Fitting a helical minibinder to a bacterial dehydratase

The surface this binder covers is mostly β-strand, with a loop on one side and helical residues on the other, and it mixes hydrophobic side chains, glycines and positive charges. It belongs to 3-hydroxydecanoyl-[acyl-carrier-protein] dehydratase from Hyphomonas neptunium. All structures and binding outcomes here are computed, not measured.

Target sequence: MQGPHDFHTPKSSYSKEDLLESGKGGYFGPGNAQLPAPPMLMMDRITEISLDGGAFGKGHVVGELDITPDLWFFQCHFPGDPVMPGCLGLDAMWQIVGYWLGWSGSPGKGRALGVGEVKFTGEITPDKKLVRYEIDIKRVRRGKLNLGIADGRVYVDGEHVYTAIDMKVGLKNVLGGAGDLPAS

Starting binder, 67 residues: SLREEVDRLGSEFENGEPQGDLRAINDFLFDVLMDHDELEEDFQDRIFDVVEMALRWYMAREFLGLR

This is the structural model for those sequences.
């Protein structure tokens, strides 16, 4: 069984090109964390990712999405009343937590497993410029299953618009049964 | 037993018949995974799947038709 670090040396930031490569399965290798591809990829870059930053000192990610009026969800949600669906913002934060788990070395494909509290207190509309996701890793379990709990906040042009508390993500072994890592 | 309860919940979710407080069930079973790595691997995998199903049903109930 091969983990993400057998395929990729972790970086402290990732460009759009890097995230597109993750969406193709190229970064962390077979059976490991993978971002969605467009149009479900909800960020253009990761500007900061760390093992020990954030509000809990246990990991931090800052992601960004450039807002333009031609984004796909503005065209259909809703005609004449464009607004980014709040659930896409929540999904983006789950994407980031799954990415961090893989980036940190845990094998398996990410699955959203829960969220405690979600608040959507503002709207993201086509006149905006930049969405920023801030994710604080709160707790991690590594073992037979790899699980994470994180809090997240979303800002648009500096205004705090979404909060998610206790987002829960786990990595699923999709290549085969669990076993010990090879002895080395 | 916990195994019987997990199997019952899984069957209910798989059959489209979710019962009870889905958020509480999701939270409880996730905490079992988080706190009890001594459980048999197959059972942990089953709990993982049931937690994921509970979230899907919870989200469907809370967000169906919302903006």
């Amino acid at each position: 069984m091969q983990g993400p670090h057998d395929f990729h040396t972790p970086k402290s930031s990732y460009s759009k090109e890097d995230l597109l490569e993750s969406g193709k399965g190229g970064y962390f290798g077979p059976g490991n964390a993978q971002l969605p591809a467009p149009p479900m990829l909800m960020m253009d870059r990761i500007t900061e990712i760390s093992l020990d930053g954030g509000a809990f000192g246990k990991g931090h990610v800052v992601g960004e999405l450039d807002i333009t009026p031609d984004l796909w969800f503005f065209q259909c949600h809703f005609p004449g009343d464009p607004v980014m669906p709040g659930c896409l913002g929540l999904d983006a934060m789950w994407q980031i937590v799954g990415y961090w788990l893989g980036w940190s070395g845990s094998p398996g494909k990410g699955r959203a497993l829960g969220v405690g509290e979600v608040k959507f207190t503002g709207e993201i509309t086509p006149d905006k410029k930049l969405v920023r996701y801030e994710i604080d890793i709160k707790r991690v379990r590594r073992g037979k299953l790899n699980l994470g709990i994180a809090d997240g906040r979303v800002y648009v042009d500096g205004e705090h618009v979404y909060t998610a508390i206790d987002m829960k993500v786990g990595l699923k072994n999709v290549l085969g049964g669990a076993g010990d890592l090879p002895a080395s | 037993s916990l195994r019987e309860e997990v199997d019952r919940l899984g069957s209910e979710f798989e059959n489209g018949e979710p019962q009870g407080d889905l958020r509480a069930i999701n939270d409880f079973l996730f905490d079992v995974l988080m706190d009890h790595d001594e459980l048999e691997e197959d059972f942990q995998d089953r709990i993982f799947d049931v937690v994921e199903m509970a979230l899907r049903w919870y989200m469907a109930r809370e967000f169906l038709g919302l903006r």

The binder meets the target mainly through its second and third helices. Swaps are always in the binder, and the residues they contact are the target's. Each variant is compared with the parent sequence, meaning the best design so far.

1. Problem: The binder's loop residue Asp37 rests on target Arg141, while Leu55, in the third helix, packs against Trp94, Ala112, Leu113 and Gly114. Should Asp37Pro/Leu55Asn bind worse than the parent sequence? Solution: No, it is predicted to bind better, and becomes the parent sequence. Pro37 only grazes Arg141. Asn55 keeps most of the packing and hydrogen-bonds to the Ala112 backbone, while binder Glu41 and Asp45 pick up Lys144. An amide plausibly suits exposed strand backbone, though either swap could be responsible.

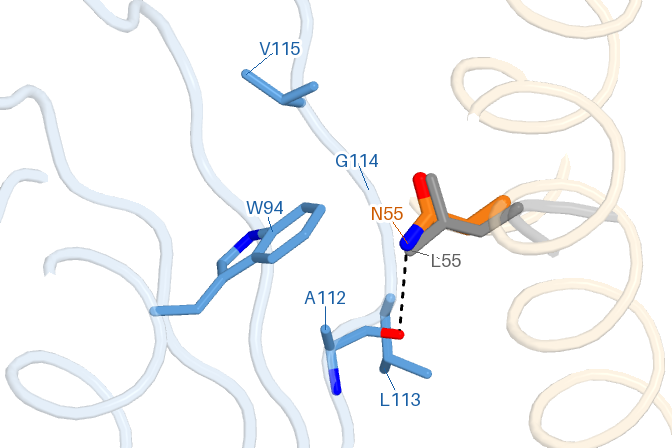
Leu55Asn beside Trp94 and Ala112 through Val115, with the old side chain gray, the new one orange and target residues blue. Here and below, any dashes link polar atoms that lie close in one sampled model; the text goes by what most predictions agree on, which may be fewer bonds.

2. Problem: In the third helix, Asp42 hydrogen-bonds to target Ser184, and Glu52 packs on Leu113 and salt-bridges Arg111. Which binds more tightly, Asp42Glu/Glu52Ala or the parent sequence? Solution: The parent sequence, by prediction. Glu42 finds no steady partner, and Ala52 merely brushes Ala112 and Leu113. Leaving Arg111 without this acid is a likely cost.

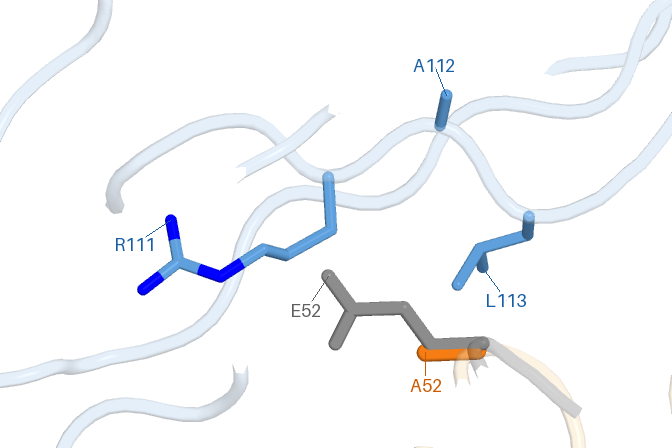
Glu52Ala with target Arg111, Ala112 and Leu113.

3. Problem: In the second helix, Arg23 hydrogen-bonds to the target's Gly116 backbone and Asp27 pairs with Lys168, while in the third, Val51 packs on Leu113. Does Arg23Leu/Asp27Met/Val51Ser improve binding, or is it a liability? Solution: It is a predicted liability. Ser51 bonds to the Leu113 backbone, but Leu23 and Met27 make only glancing contact. Neither can replace the polar interaction it removes, which probably outweighs the new bond.

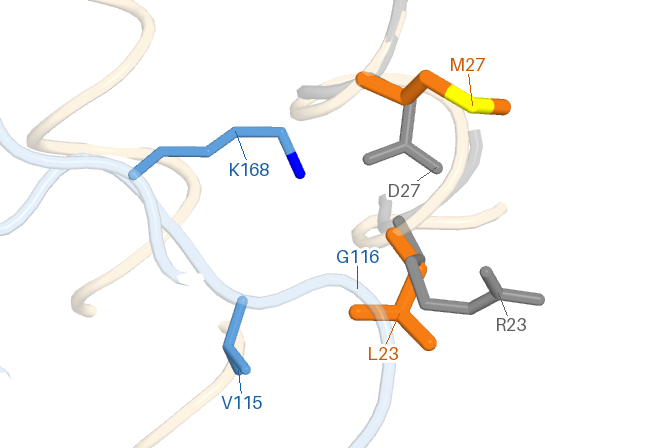
Arg23Leu and Asp27Met with target Val115, Gly116 and Lys168.

4. Problem: Binder Arg23 holds the Gly116 backbone, Met34 covers Arg139, Arg141, Leu147 and Ile149, and Phe48 nestles among Arg111, Leu113, Leu145, Leu147 and Gly170 through Lys172. Does Arg23Lys/Met34Gln/Phe48Tyr compromise binding? Solution: Yes, in the model it does. Lys23 bonds to the Val115 and Gly116 backbones, and Tyr48 to that of Gly170, though it loses Arg111 and Leu171. Gln34 retains only Arg139. Thinner hydrophobic packing may cost more than the added hydrogen bonds return.

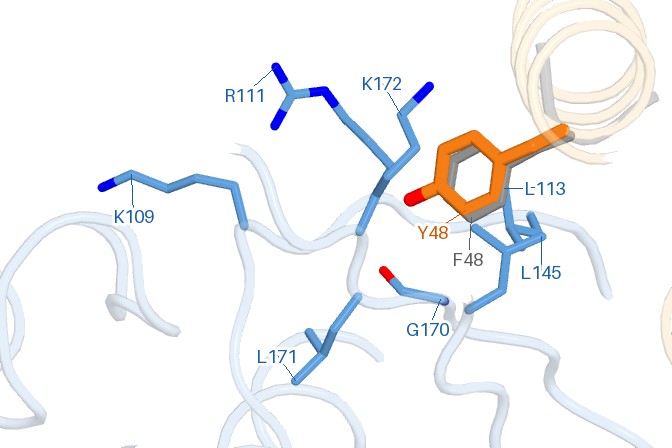
Phe48Tyr among target Arg111, Leu113, Leu145 and Gly170 through Lys172.

5. Problem: Binder Arg23 bonds to the Gly116 backbone. Further along the third helix, Met59 packs on Leu90 and Trp94, and Glu62 has no steady contact. What would you expect Arg23Lys/Met59Ile/Glu62Arg to do to binding? Solution: The prediction is that it strengthens it, so this becomes the parent sequence. Lys23 preserves the Gly116 bond, Ile59 keeps only Trp94, and Arg62 hydrogen-bonds to the Val118 backbone. That new anchor may offset binder Arg67 losing its salt bridges to Asp81 and Glu123, but no swap is tested alone.

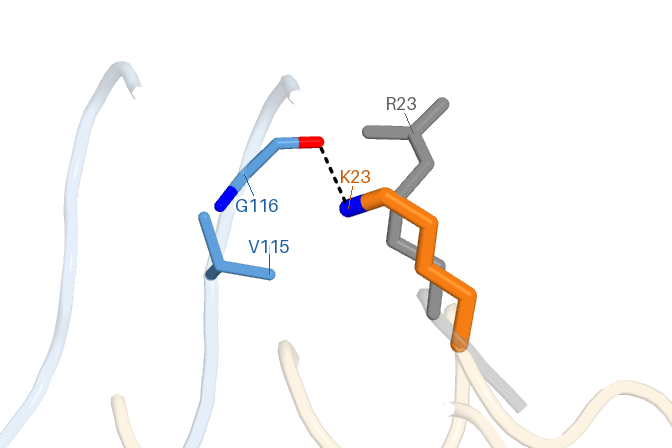
Arg23Lys beside target Val115 and Gly116.

6. Problem: Binder Lys23, Asn26 and Asn55 hydrogen-bond to the backbones of Gly116, Leu113 and Ala112, respectively. True or false: Lys23Tyr/Asn26Arg/Asn55Glu changes binding very little. Solution: False; predicted binding deteriorates sharply. All three bonds go, as does the one from binder Arg62 to Val118, although Arg26 finds the Val115 backbone. Tyr23 and Glu55 only pack. The strand seems to need well-placed donors, and a charged glutamate cannot donate as asparagine does.

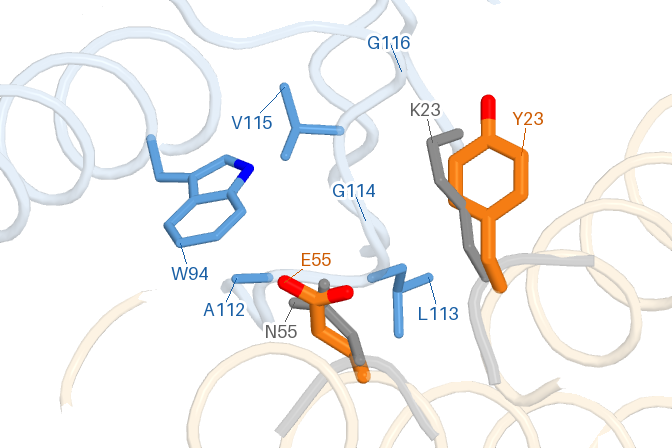
Asn55Glu and Lys23Tyr with target Trp94 and Ala112 through Gly116.

7. Problem: Binder Lys23 and Asn26 bond to the Gly116 and Leu113 backbones, and Glu41 lies against Lys144 in the target's loop. Should Lys23His/Asn26His/Glu41Ala bind worse than the parent sequence? Solution: Yes, it is expected to. His23 bonds to both Val115 and Gly116, and Ala41 still touches Lys144, but His26 simply rests on Gly114. The missing Leu113 bond may matter, as may the lost charge near Lys144.

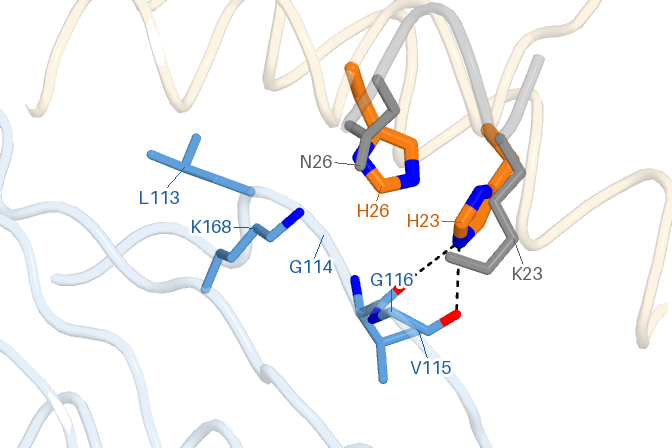
Lys23His and Asn26His with target Leu113 through Gly116 and Lys168.

8. Problem: Binder Leu33 packs on Leu145 and bonds through its backbone to Arg141, which Pro37 grazes. Asn55 bonds to Ala112. Which binds more tightly, Leu33Met/Pro37Asn/Asn55Phe or the parent sequence? Solution: The calculation favors the parent sequence. Met33 adds Leu147, Asn37 remains marginal, and Phe55 spreads from Trp94 to Val115. However, the backbone bonds from binder positions 23, 55 and 62 all disappear, suggesting that the bulky ring disturbs the fit along the strand.

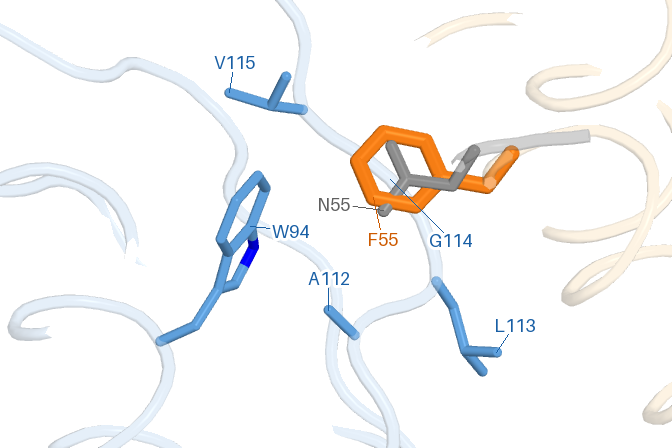
Asn55Phe against target Trp94 and Ala112 through Val115.

9. Problem: Binder Phe30 packs on Leu113, Leu147, Ile149 and Lys168. Met34 shares Leu147 and Ile149 and reaches Arg139 and Arg141, while Glu41 touches Lys144. Does Phe30Arg/Met34Arg/Glu41Tyr improve binding, or is it a liability? Solution: It is predicted to be a severe liability. The model cannot place the binder reliably, so new contacts are unknown. Two arginines presumably fit poorly on a hydrophobic patch already ringed by positive charge.

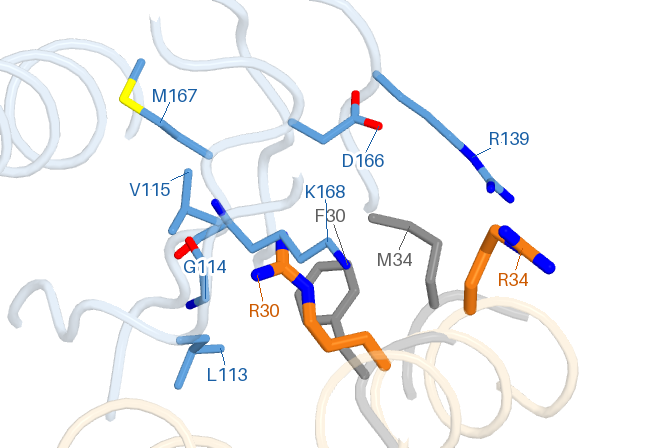
Phe30Arg and Met34Arg, laid onto the parent sequence's pose, near target Leu113, Arg139 and Lys168.

10. Problem: Binder Lys23 holds Gly116, Phe48 fills the site between Leu113, Leu145 and Lys172, and Asp49 salt-bridges Lys172. Does Lys23Val/Phe48Asp/Asp49Gln compromise binding? Solution: Yes, and the predicted loss is large. The binder shifts position, and none of the new residues keeps a steady contact. A small charged aspartate is probably a poor substitute for a packed ring, though two polar links vanish with it.

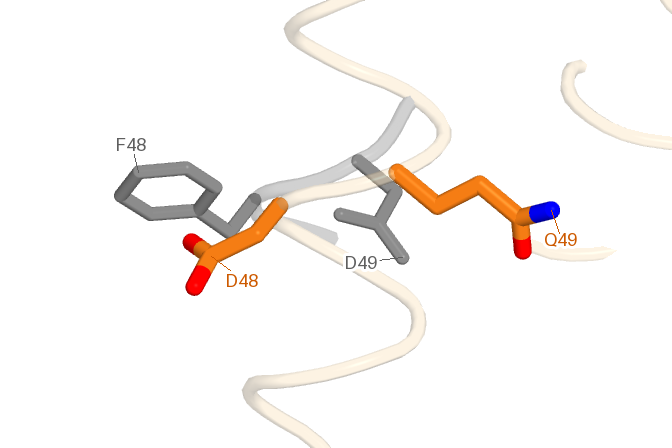
Phe48Asp and Asp49Gln, with the old binder laid onto the new pose and no target residue near enough to draw.

11. Problem: Binder Phe30 sits on Leu113, Leu147, Ile149 and Lys168, and Arg62 bonds to the Val118 backbone. What would you expect Phe30Met/Arg62Ile to do to binding? Solution: It is modelled as weakening it. Met30 keeps most of its neighbors but misses Ile149, and Ile62 hardly reaches Val118. The narrower side chain and the missing donor could both contribute, despite some new contacts elsewhere.

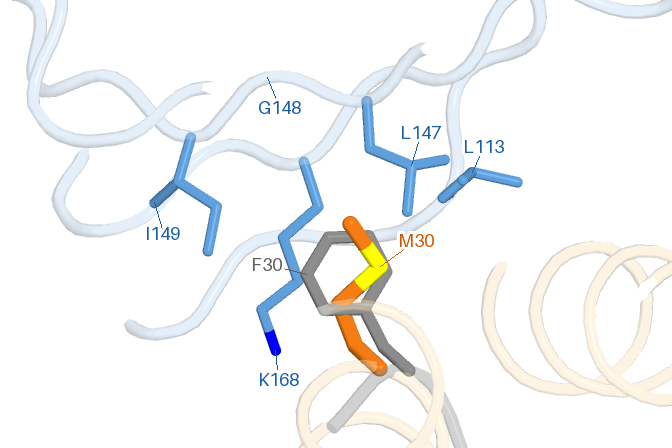
Phe30Met with target Leu113, Leu147, Ile149 and Lys168.

12. Problem: Binder Gln44 hydrogen-bonds to Arg141 and packs on Leu145, while Asn55 bonds to the Ala112 backbone. True or false: Gln44Tyr/Asn55Val changes binding very little. Solution: False; computed binding deteriorates. Tyr44 lies on Lys144 and Leu145, and Val55 on Trp94, Leu113 and Gly114, but neither makes a hydrogen bond. Binder Asp45 also loses its Lys144 salt bridge. Packing apparently does not make up for these polar links.

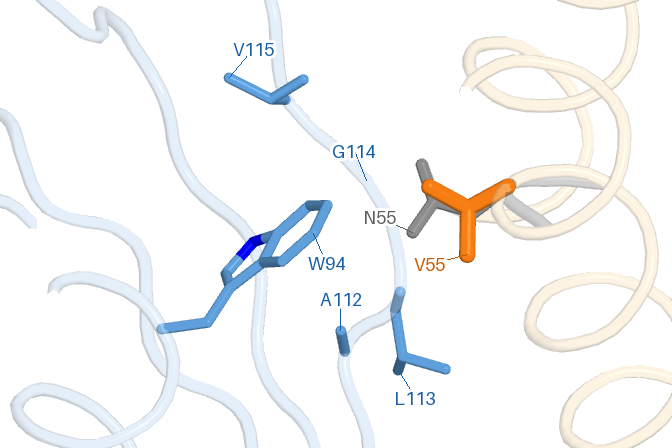
Asn55Val beside target Trp94 and Ala112 through Val115.

13. Problem: Binder Asp27 pairs with Lys168, and Phe30 and Phe48 both press on Leu113 and Leu147. Should Asp27Ile/Phe30Lys/Phe48Ile bind worse than the parent sequence? Solution: Yes, far worse by prediction, with no trustworthy placement from which to read contacts. Removing both rings likely undermines the hydrophobic center, while the binder trades an acid for a base near target Lys168.

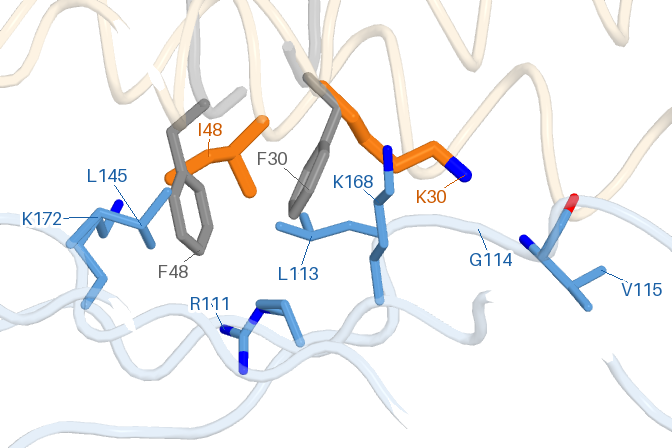
Phe48Ile and Phe30Lys with target Arg111, Leu113, Leu145, Lys168 and Lys172.

14. Problem: Binder Lys23 bonds to Gly116, Met34 spans Arg139, Arg141, Leu147 and Ile149, and Pro37 skims Arg141. Which binds more tightly, Lys23Asn/Met34Leu/Pro37Gly or the parent sequence? Solution: The parent sequence is expected to. Asn23 bonds to the Val115 backbone instead, and Gly37 stays peripheral. Leu34 packs on Arg139 and makes a backbone bond to Arg141, but loses Leu147 and Ile149, hinting that methionine's reach matters. Glycine may also loosen the loop.

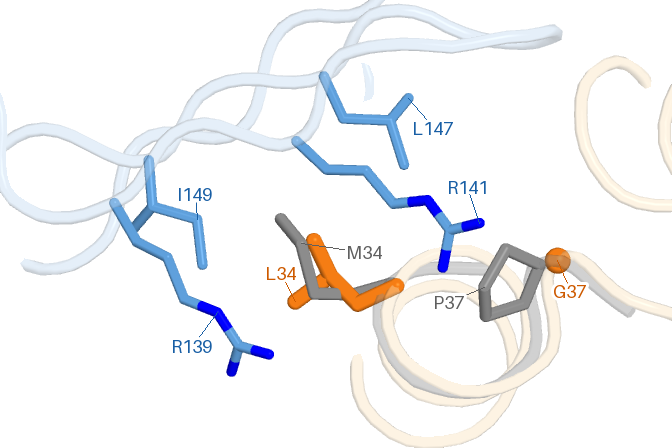
Met34Leu and Pro37Gly with target Arg139, Arg141, Leu147 and Ile149.

15. Problem: Binder Glu41 touches Lys144, Asn55 bonds to Ala112, and Phe63 packs on Cys87, Val118 and Phe120. Does Glu41Lys/Asn55Leu/Phe63Leu improve binding, or is it a liability? Solution: The model marks it as a liability. Lys41 puts like charge against Lys144, Leu55 packs without the hydrogen bond, and Leu63 has no steady contact. Binder Asp45 and Arg62 lose their polar links too, so the cost is probably shared.

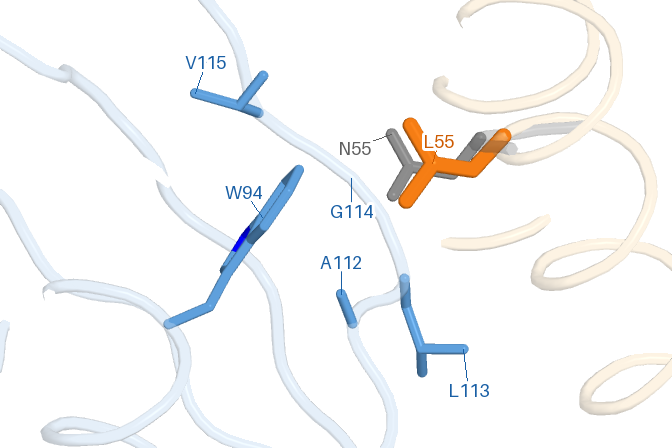
Asn55Leu beside target Trp94 and Ala112 through Val115.

The best design overall is variant 5, which carries Arg23Lys/Asp37Pro/Leu55Asn/Met59Ile/Glu62Arg. It has a confidently modelled interface and is predicted to bind better than the starting binder.

Final sequence: SLREEVDRLGSEFENGEPQGDLKAINDFLFDVLMDHPELEEDFQDRIFDVVEMANRWYIARRFLGLR

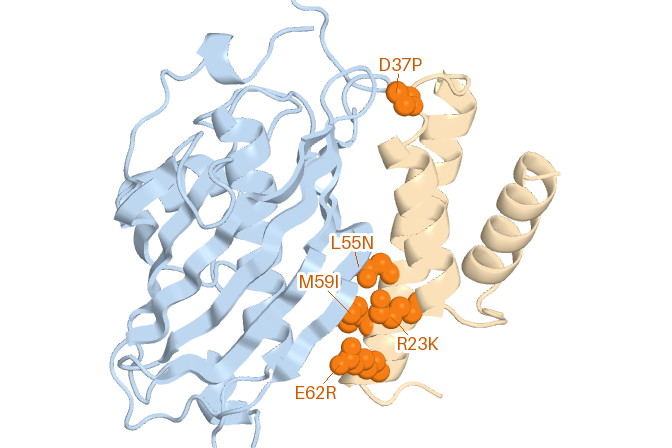
The final complex, with the target pale blue, the binder pale orange and side chains that differ from the start as orange spheres.

What does this target want? Since the swaps come in groups, each preference is an inference. The predictions favor a hydrophobic center, with binder Phe30, Met34 and Phe48 covering the patch formed by target Leu113, Leu145, Leu147 and Ile149. Toward the binder's end, Ile59 rests on Trp94, and Phe63 on Cys87, Val118 and Phe120.

They also favor hydrogen-bond donors along the target's exposed backbone: binder Lys23 to Gly116, Asn26 to Leu113, Asn55 to Ala112 and Arg62 to Val118. Around the rim, binder acids Asp27, Asp35, Asp45, Asp49 and Glu52 meet target Lys168, Arg139, Lys144, Lys172 and Arg111, respectively, and Gln44 bonds to Arg141. The predictions argue against putting charge at binder positions 30, 34 or 48, stripping acids from the rim, or trading the backbone-binding donors for side chains that only pack.